# Residue replacements in a nanobody against a Deinococcus DUF1795 protein

The target was a DUF1795 domain-containing protein from Deinococcus.

Target sequence: MRHPCVLPVLLTAALGAAQAATFTSPRDGLSVTAPPGWLKRDVAGVTVKYAAPTTVQGFRPNINVVVQTLKTPMTLAQYYARSAADLKLLLPGGKILGNAPLTFGGIKGSQTTYQGRQGARTLYYQSAYILRGKKAYLITGTTLKGAGAEAALKKVMTPFVKSFRFTK

Starting nanobody, numbered sequentially along the chain: EVQLVESGGGLVQPGGSLRLSCTTSTSGGFVYLTGWYRQAPGKQRELVASIDKYEITNYADSMKGRFTISRDNARNTVFLEMNNLTTEDTAVYYCNARLEGRLGYGADYWGQGTQVTVSS

This is the structural model for those sequences.
Amino acid sequence: MRHPCVLPVLLTAALGAAQAATFTSPRDGLSVTAPPGWLKRDVAGVTVKYAAPTTVQGFRPNINVVVQTLKTPMTLAQYYARSAADLKLLLPGGKILGNAPLTFGGIKGSQTTYQGRQGARTLYYQSAYILRGKKAYLITGTTLKGAGAEAALKKVMTPFVKSFRFTK
Amino acid sequence: EVQLVESGGGLVQPGGSLRLSCTTSTSGGFVYLTGWYRQAPGKQRELVASIDKYEITNYADSMKGRFTISRDNARNTVFLEMNNLTTEDTAVYYCNARLEGRLGYGADYWGQGTQVTVSS
Repeated sequence: MRHPCVLPVLLTAALGAAQAATFTSPRDGLSVTAPPGWLKRDVAGVTVKYAAPTTVQGFRPNINVVVQTLKTPMTLAQYYARSAADLKLLLPGGKILGNAPLTFGGIKGSQTTYQGRQGARTLYYQSAYILRGKKAYLITGTTLKGAGAEAALKKVMTPFVKSFRFTK
Repeated sequence: EVQLVESGGGLVQPGGSLRLSCTTSTSGGFVYLTGWYRQAPGKQRELVASIDKYEITNYADSMKGRFTISRDNARNTVFLEMNNLTTEDTAVYYCNARLEGRLGYGADYWGQGTQVTVSS
């Protein structure tokens, strides 16, 4: 009078969604959330860089986070005016395409879109930035110039910029 | 524009020392990495040492312990101190600066080079 028991307990394996990794820089006092599917790259002097999983006509889209130390504090208008002047001198084929307000990290900032040449390629840049004291915090996405590639970059950049937090 | 001026090269006997300097002048942008490279006759250009804006250094394995890279931010100058030189260190030494614009675009600049000759 022994029964082979059927266990009534259902064990459900939870299929958790992979969480996007948070990158924290203690040195620069910030954190961001990795763009899904993008690969982190360690680059000397850069807070963090992410590379796209695929190329666009042989170009690999990328996003970097950098922190620049200014000689003196600047307003957004001063930073933009200086940056626009420098673009003409330093970036072959450099041209500003747009500039608009963008708040991130709890600070009112700007986003500037621009283009320039790298060899035979025309590249598209989307740079979001905020200023705090003598620091400029920049998130710059780069891809090949072209409507499809630009739209794809924007879709990645928007949530990535929103993920920015100060940690100190 | 960006200018890189190297100095400190010359003729030295084996076992000797030299100090190279690289001064960066820029009207715009931010230097985030400076490196010394060398090219001997018939060879490819190779990294010697680099230093970033956080003062983190990197050395080619063959230079460890003999060469020291450092910076003086007040003068926008990076130094390469080279000790215990041998004839294998004879090359043109180039300064390279990687900078970014205020909008985050990157650019790469090279000096004209300075000759180092180690011979008896």

All structures and binding outcomes here were predicted by computation, and none came from an experiment.

## Candidate 1: K53R/R102K

Given K53R/R102K, the candidate was expected to bind far more weakly than the starting design, which served as the reference. Binder Lys53, in CDR2, had hydrogen-bonded to the backbone of target Gly45 and Val67. Binder Arg102, in CDR3, had lain against target Tyr79, Arg82 and Ser83 and formed a salt bridge with Asp86. Both replacements preserved charge while altering reach and shape, but no reliable pose emerged to show which mattered.

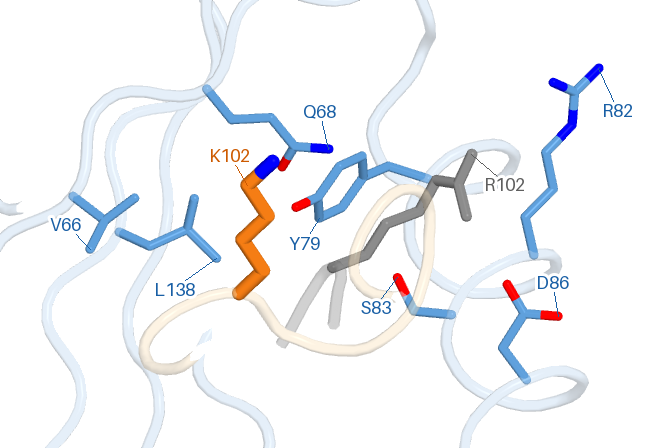
R102K near target Tyr79, Arg82 and Asp86, with the old side chain gray, the new one orange and target residues blue. Dashes in these pictures mark polar contacts in a single prediction; the text follows the consensus of the predictions, so the two can differ.

## Candidate 2: I56R/Y109W

In terms of predicted binding, I56R/Y109W was a large step backward from the reference. Binder Ile56 had rested on target Arg27, while binder Tyr109 had only grazed target Leu90. The candidate could not be placed with confidence, so repulsion between the new arginine and target Arg27 remained only a plausible explanation.

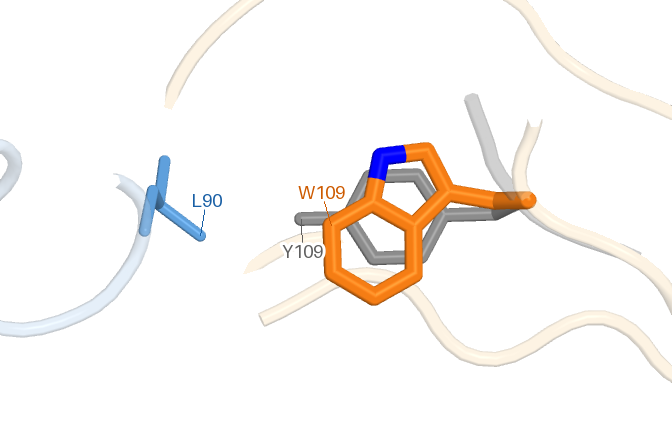
Y109W beside target Leu90, with the candidate overlaid on the reference pose.

## Candidate 3: F30N/G101Y

The F30N/G101Y candidate was evaluated and predicted to bind much more weakly than the reference. Binder Phe30, in CDR1, had covered target Gln68 and Leu70, and the backbone of binder Gly101 had hydrogen-bonded to that same glutamine. No dependable pose was found. Losing the phenyl ring may have cost packing, or tyrosine may have crowded a position suited to glycine.

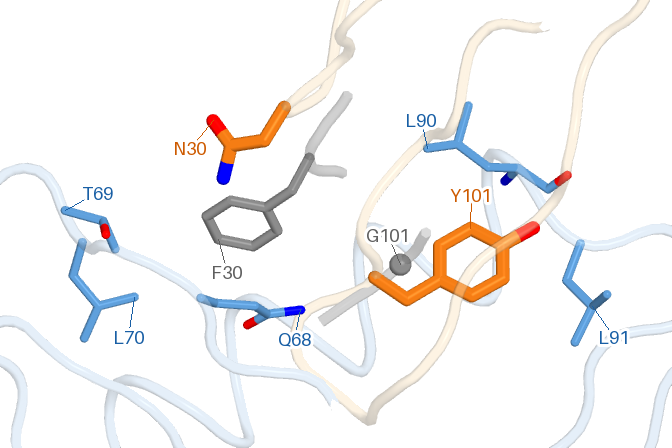
F30N/G101Y with target Gln68, Thr69, Leu70, Leu90 and Leu91.

## Candidate 4: I56D/Y109L

Introduced into the binder, I56D/Y109L improved the computed affinity, and this candidate became the reference. Binder Asp56 formed a salt bridge with target Arg27, where isoleucine had offered only packing. Binder Leu109 made no lasting target contact. Charge pairing was the likelier source of the gain and fitted the poor result with Arg56, although neither replacement was tried alone.

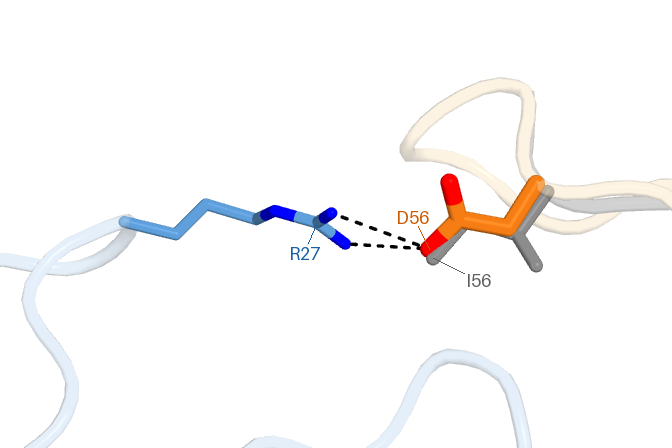
I56D beside target Arg27.

## Candidate 5: Y54A/D56A

With Y54A/D56A, the candidate was expected to fall far short of the reference in binding the target. Binder Tyr54 had nestled against target Arg27, Asp28 and Gly45, hydrogen-bonding to Asp28. Alanines could supply neither that bond nor the salt bridge from binder Asp56. The lack of a credible pose suggested that this CDR2 patch helped anchor the nanobody.

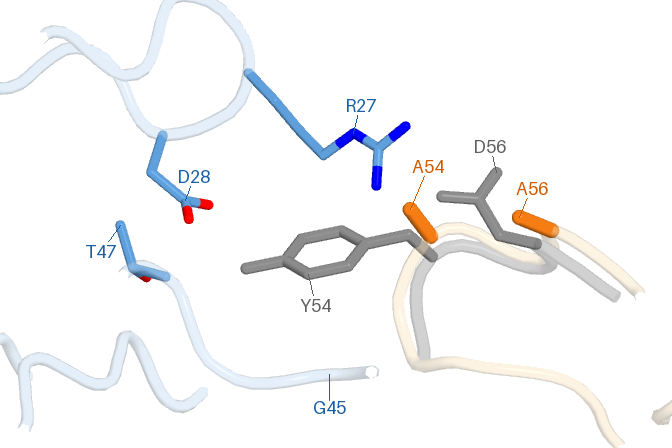
Y54A/D56A overlaid on the reference pose, near target Arg27, Asp28 and Gly45.

## Candidate 6: S27G/K53L

For modelled binding, S27G/K53L was a major setback relative to the reference. The nanobody adopted a different pose, in which its Leu53 merely brushed target Lys49 and its Gly27 had no stable contact. Binder Ser27 had been only marginally engaged in the reference. Leucine cannot donate the side-chain hydrogen bonds that lysine had given to the target backbone, which may explain the shift.

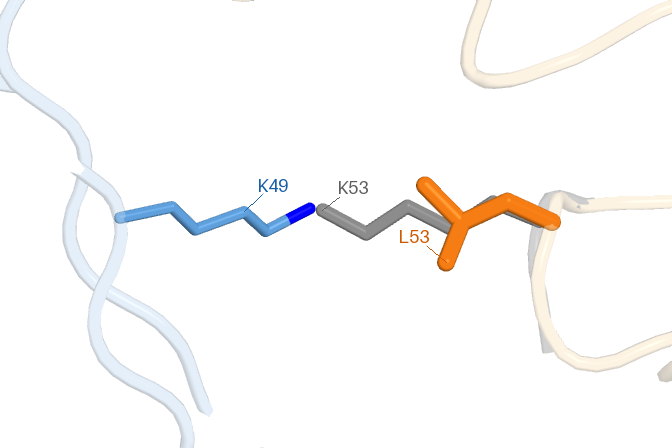
K53L near target Lys49, with the old binder overlaid on the new pose.

## Candidate 7: S27N/Y105R

On evaluation, S27N/Y105R was predicted to bind more weakly than the reference. Binder Tyr105 had occupied a hydrophobic patch formed by target Leu87, Leu90, Leu91, Tyr114 and Tyr125. Arginine kept contact with the tyrosines and hydrogen-bonded to Tyr125 but lost the leucines, probably a poor trade on so nonpolar a surface. Binder Tyr32 also lost its packing against target Val46, while binder Asn27 scarcely reached target Arg82.

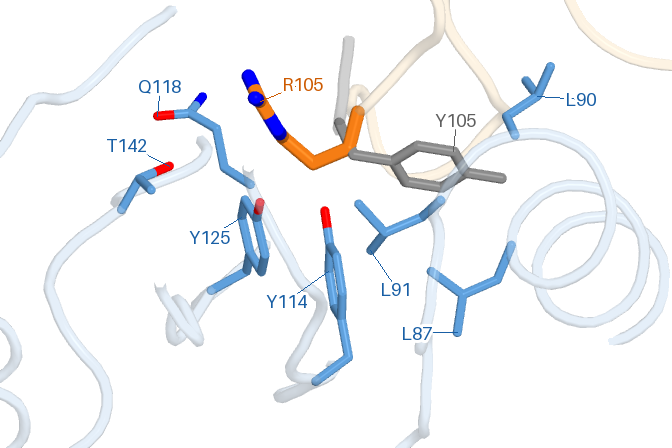
Y105R among target Leu87, Leu90, Leu91, Tyr114 and Tyr125.

## Candidate 8: S27N/E100T

Once introduced, S27N/E100T raised the predicted affinity, and both replacements were carried forward. Binder Glu100 had leaned on target Val66, whereas the shorter, neutral Thr100 hydrogen-bonded to target Gln68. Binder Asn27 only skimmed target Arg82 and Asp86. Elsewhere, binder Val2 gained contact with target Leu90, and binder Lys53 lost its bond to target Gly45. Threonine may have suited the target strand better, but its effect was not separated from that of S27N.

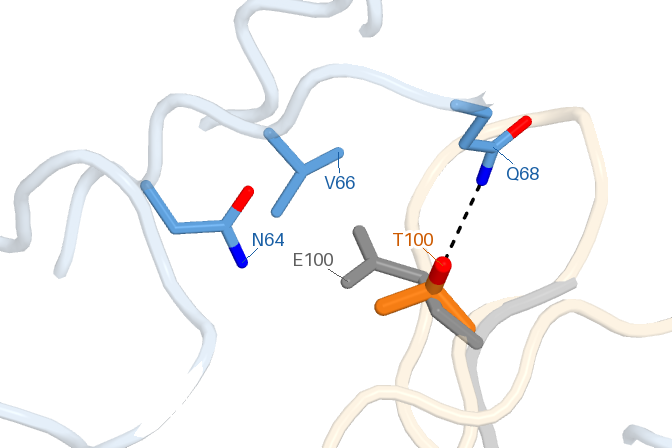
E100T beside target Asn64, Val66 and Gln68.

## Candidate 9: Y54R/A107G

Given Y54R/A107G, binding was expected to fall well below that of the reference. No trustworthy pose was obtained. Arginine removed the ring of binder Tyr54 and would have brought positive charge near target Arg27. Together with the alanine result, this hinted that the tyrosine mattered. Binder Ala107 had hardly touched target Leu90, though glycine there could also have loosened CDR3.

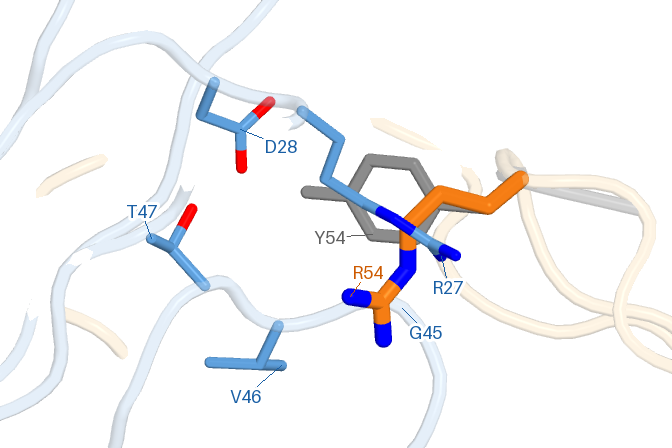
Y54R overlaid on the reference pose, near target Arg27, Asp28 and Gly45.

## Candidate 10: Y32L/D52E

In terms of computed binding, Y32L/D52E was a long step back from the reference. Binder Tyr32 had pressed against target Gly45 and Val46. Binder Asp52 had sat on target Ala44 and Gly45, hydrogen-bonding to the glycine backbone. Both new side chains made only glancing contact. Glutamate kept the charge but added length, suggesting that this target loop demanded a close fit in shape.

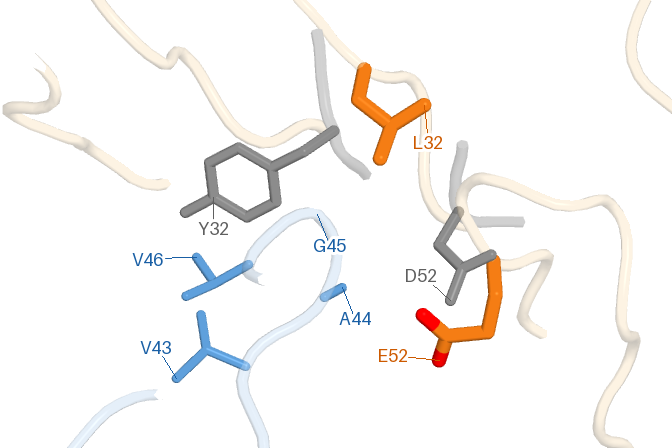
Y32L/D52E along target Val43, Ala44, Gly45 and Val46.

## Candidate 11: R102T/Y105L

When evaluated, R102T/Y105L gave a binder modelled as far weaker than the reference. Binder Thr102 exchanged the salt bridge to target Asp86 for hydrogen bonds with Ser83 and Asp86. Binder Leu105 retained the target leucines but lost Tyr125 and the backbone hydrogen bond to Tyr114. The smaller side chains may have filled the site less well, though the many surviving contacts left the size of the drop unexplained.

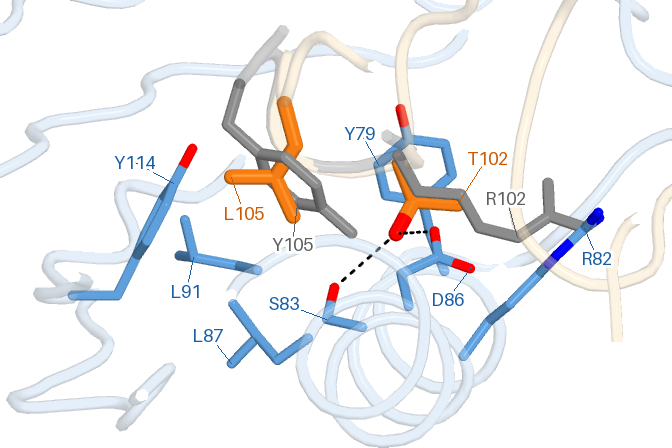
R102T/Y105L with target Tyr79, Ser83, Asp86, Leu87 and Tyr114.

## Candidate 12: R102Y/G106F

Built into the binder, R102Y/G106F improved the predicted affinity, making this the new reference. Binder Tyr102 gave up the salt bridge to target Asp86 and the backbone bond to Tyr79. However, it kept packing against target Tyr79, Arg82 and Ser83, reached Met74, and removed a positive charge from beside Arg82.

Binder Phe106 met target Val46 and Asn64, where glycine had made no persistent contact, and binder Thr100 gained packing against target Val66. Added aromatic surface and relief of repulsion could both have contributed, so neither replacement earned sole credit.

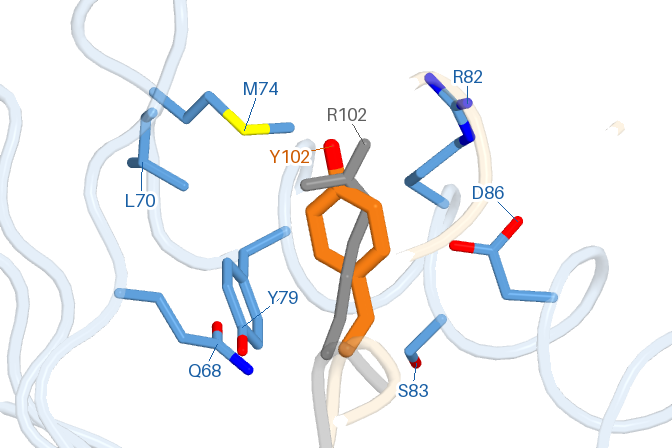
R102Y among target Met74, Tyr79, Arg82, Ser83 and Asp86.

## Candidate 13: N27E/Y102N

With N27E/Y102N, the candidate was expected to fall short of the reference in binding. Binder Asn102 still touched target Tyr79 and Ser83 and regained the backbone bond to Tyr79, but lost Met74 and Arg82. The backbone of binder Asn27 had hydrogen-bonded to target Arg82 in this reference, whereas Glu27 held no consistent contact. Either loss could have accounted for the decline.

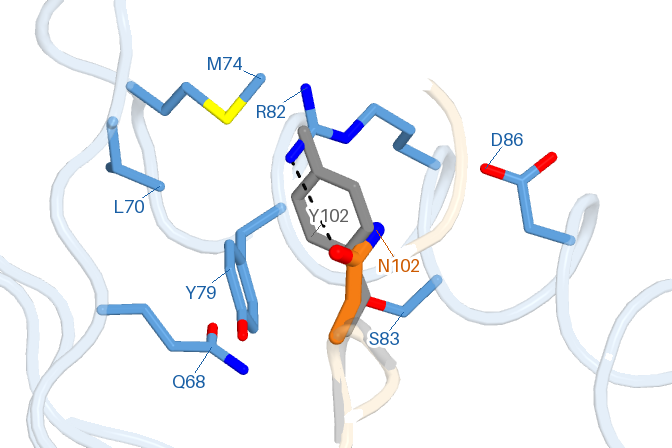
Y102N near target Met74, Tyr79, Arg82 and Ser83.

## Candidate 14: K53S/L103N

For predicted binding, K53S/L103N was a large loss relative to the reference. Binder Leu103 had tucked against target Ser83, Thr112, Tyr114 and Tyr129. Asparagine picked up target Leu87 but lost Thr112, Tyr129 and a backbone hydrogen bond to Thr140, perhaps because its polar amide was costly to bury. Binder Ser53, apparently too short, also lost the bond to the backbone of target Val67.

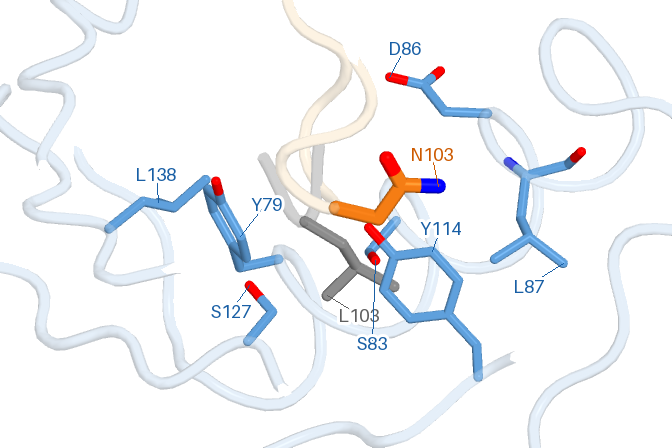
L103N among target Ser83, Leu87, Tyr114 and Ser127.

## Candidate 15: T100Y/G104A

The T100Y/G104A binder was evaluated and computed to bind more weakly than the reference. Its Tyr100 lay across target Val66 and Gln68, trading the hydrogen bond to Gln68 for one to the Val67 backbone. Binder Ala104 settled against target Leu138, which glycine had only grazed. These contacts did not clearly explain the decline, although the added bulk might have strained CDR3.

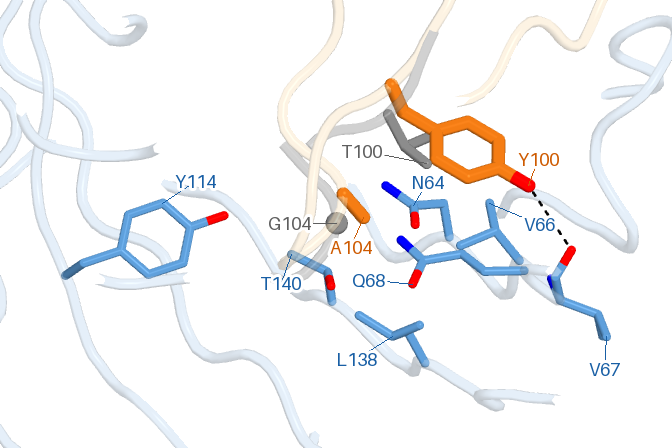
T100Y/G104A with target Val66, Val67, Gln68 and Leu138.

## The resulting design

Candidate 12 was the best overall, with predicted binding far stronger than at the start and a confidently modelled interface. It carried S27N/I56D/E100T/R102Y/G106F/Y109L.

Final sequence: EVQLVESGGGLVQPGGSLRLSCTTSTNGGFVYLTGWYRQAPGKQRELVASIDKYEDTNYADSMKGRFTISRDNARNTVFLEMNNLTTEDTAVYYCNARLTGYLGYFADLWGQGTQVTVSS

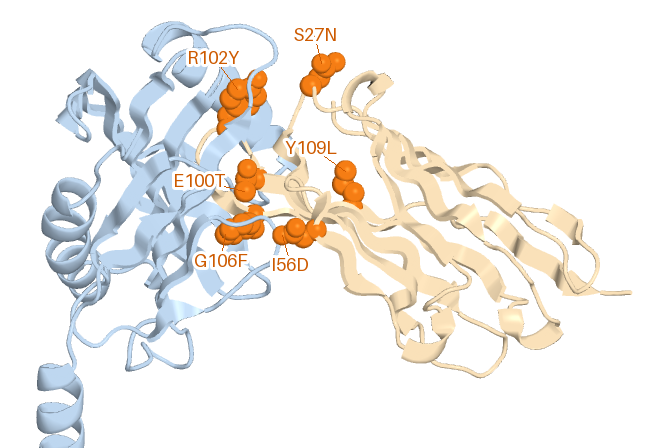
The final complex, with the target pale blue, the binder pale orange and side chains that differ from the start as orange spheres.

## What this target wants from a binder

Because replacements came in pairs, preferences at single positions remained inferences. In CDR3, the predictions favored aromatic and hydrophobic side chains: binder Tyr102 along the target helix, Leu103 and Tyr105 between helix and strands, and Phe106 against target Val46 and Asn64. Small residues suited the neighboring binder positions, with Thr100 and Gly101 bonding to target Gln68 and glycine retained at 104.

Against the target's loops, the predictions favored binder Asp56 opposite target Arg27, binder Asp52 and Lys53 as partners for the target backbone, and rings at binder positions 30, 32 and 54.

They disfavored positive charge near target Arg27, extra bulk at binder positions 100, 101 and 104, and smaller or charged substitutes for its Tyr102, Leu103 and Tyr105. Even candidates containing the charge-preserving K53R or D52E fared poorly, so side-chain length and shape appeared to matter alongside charge.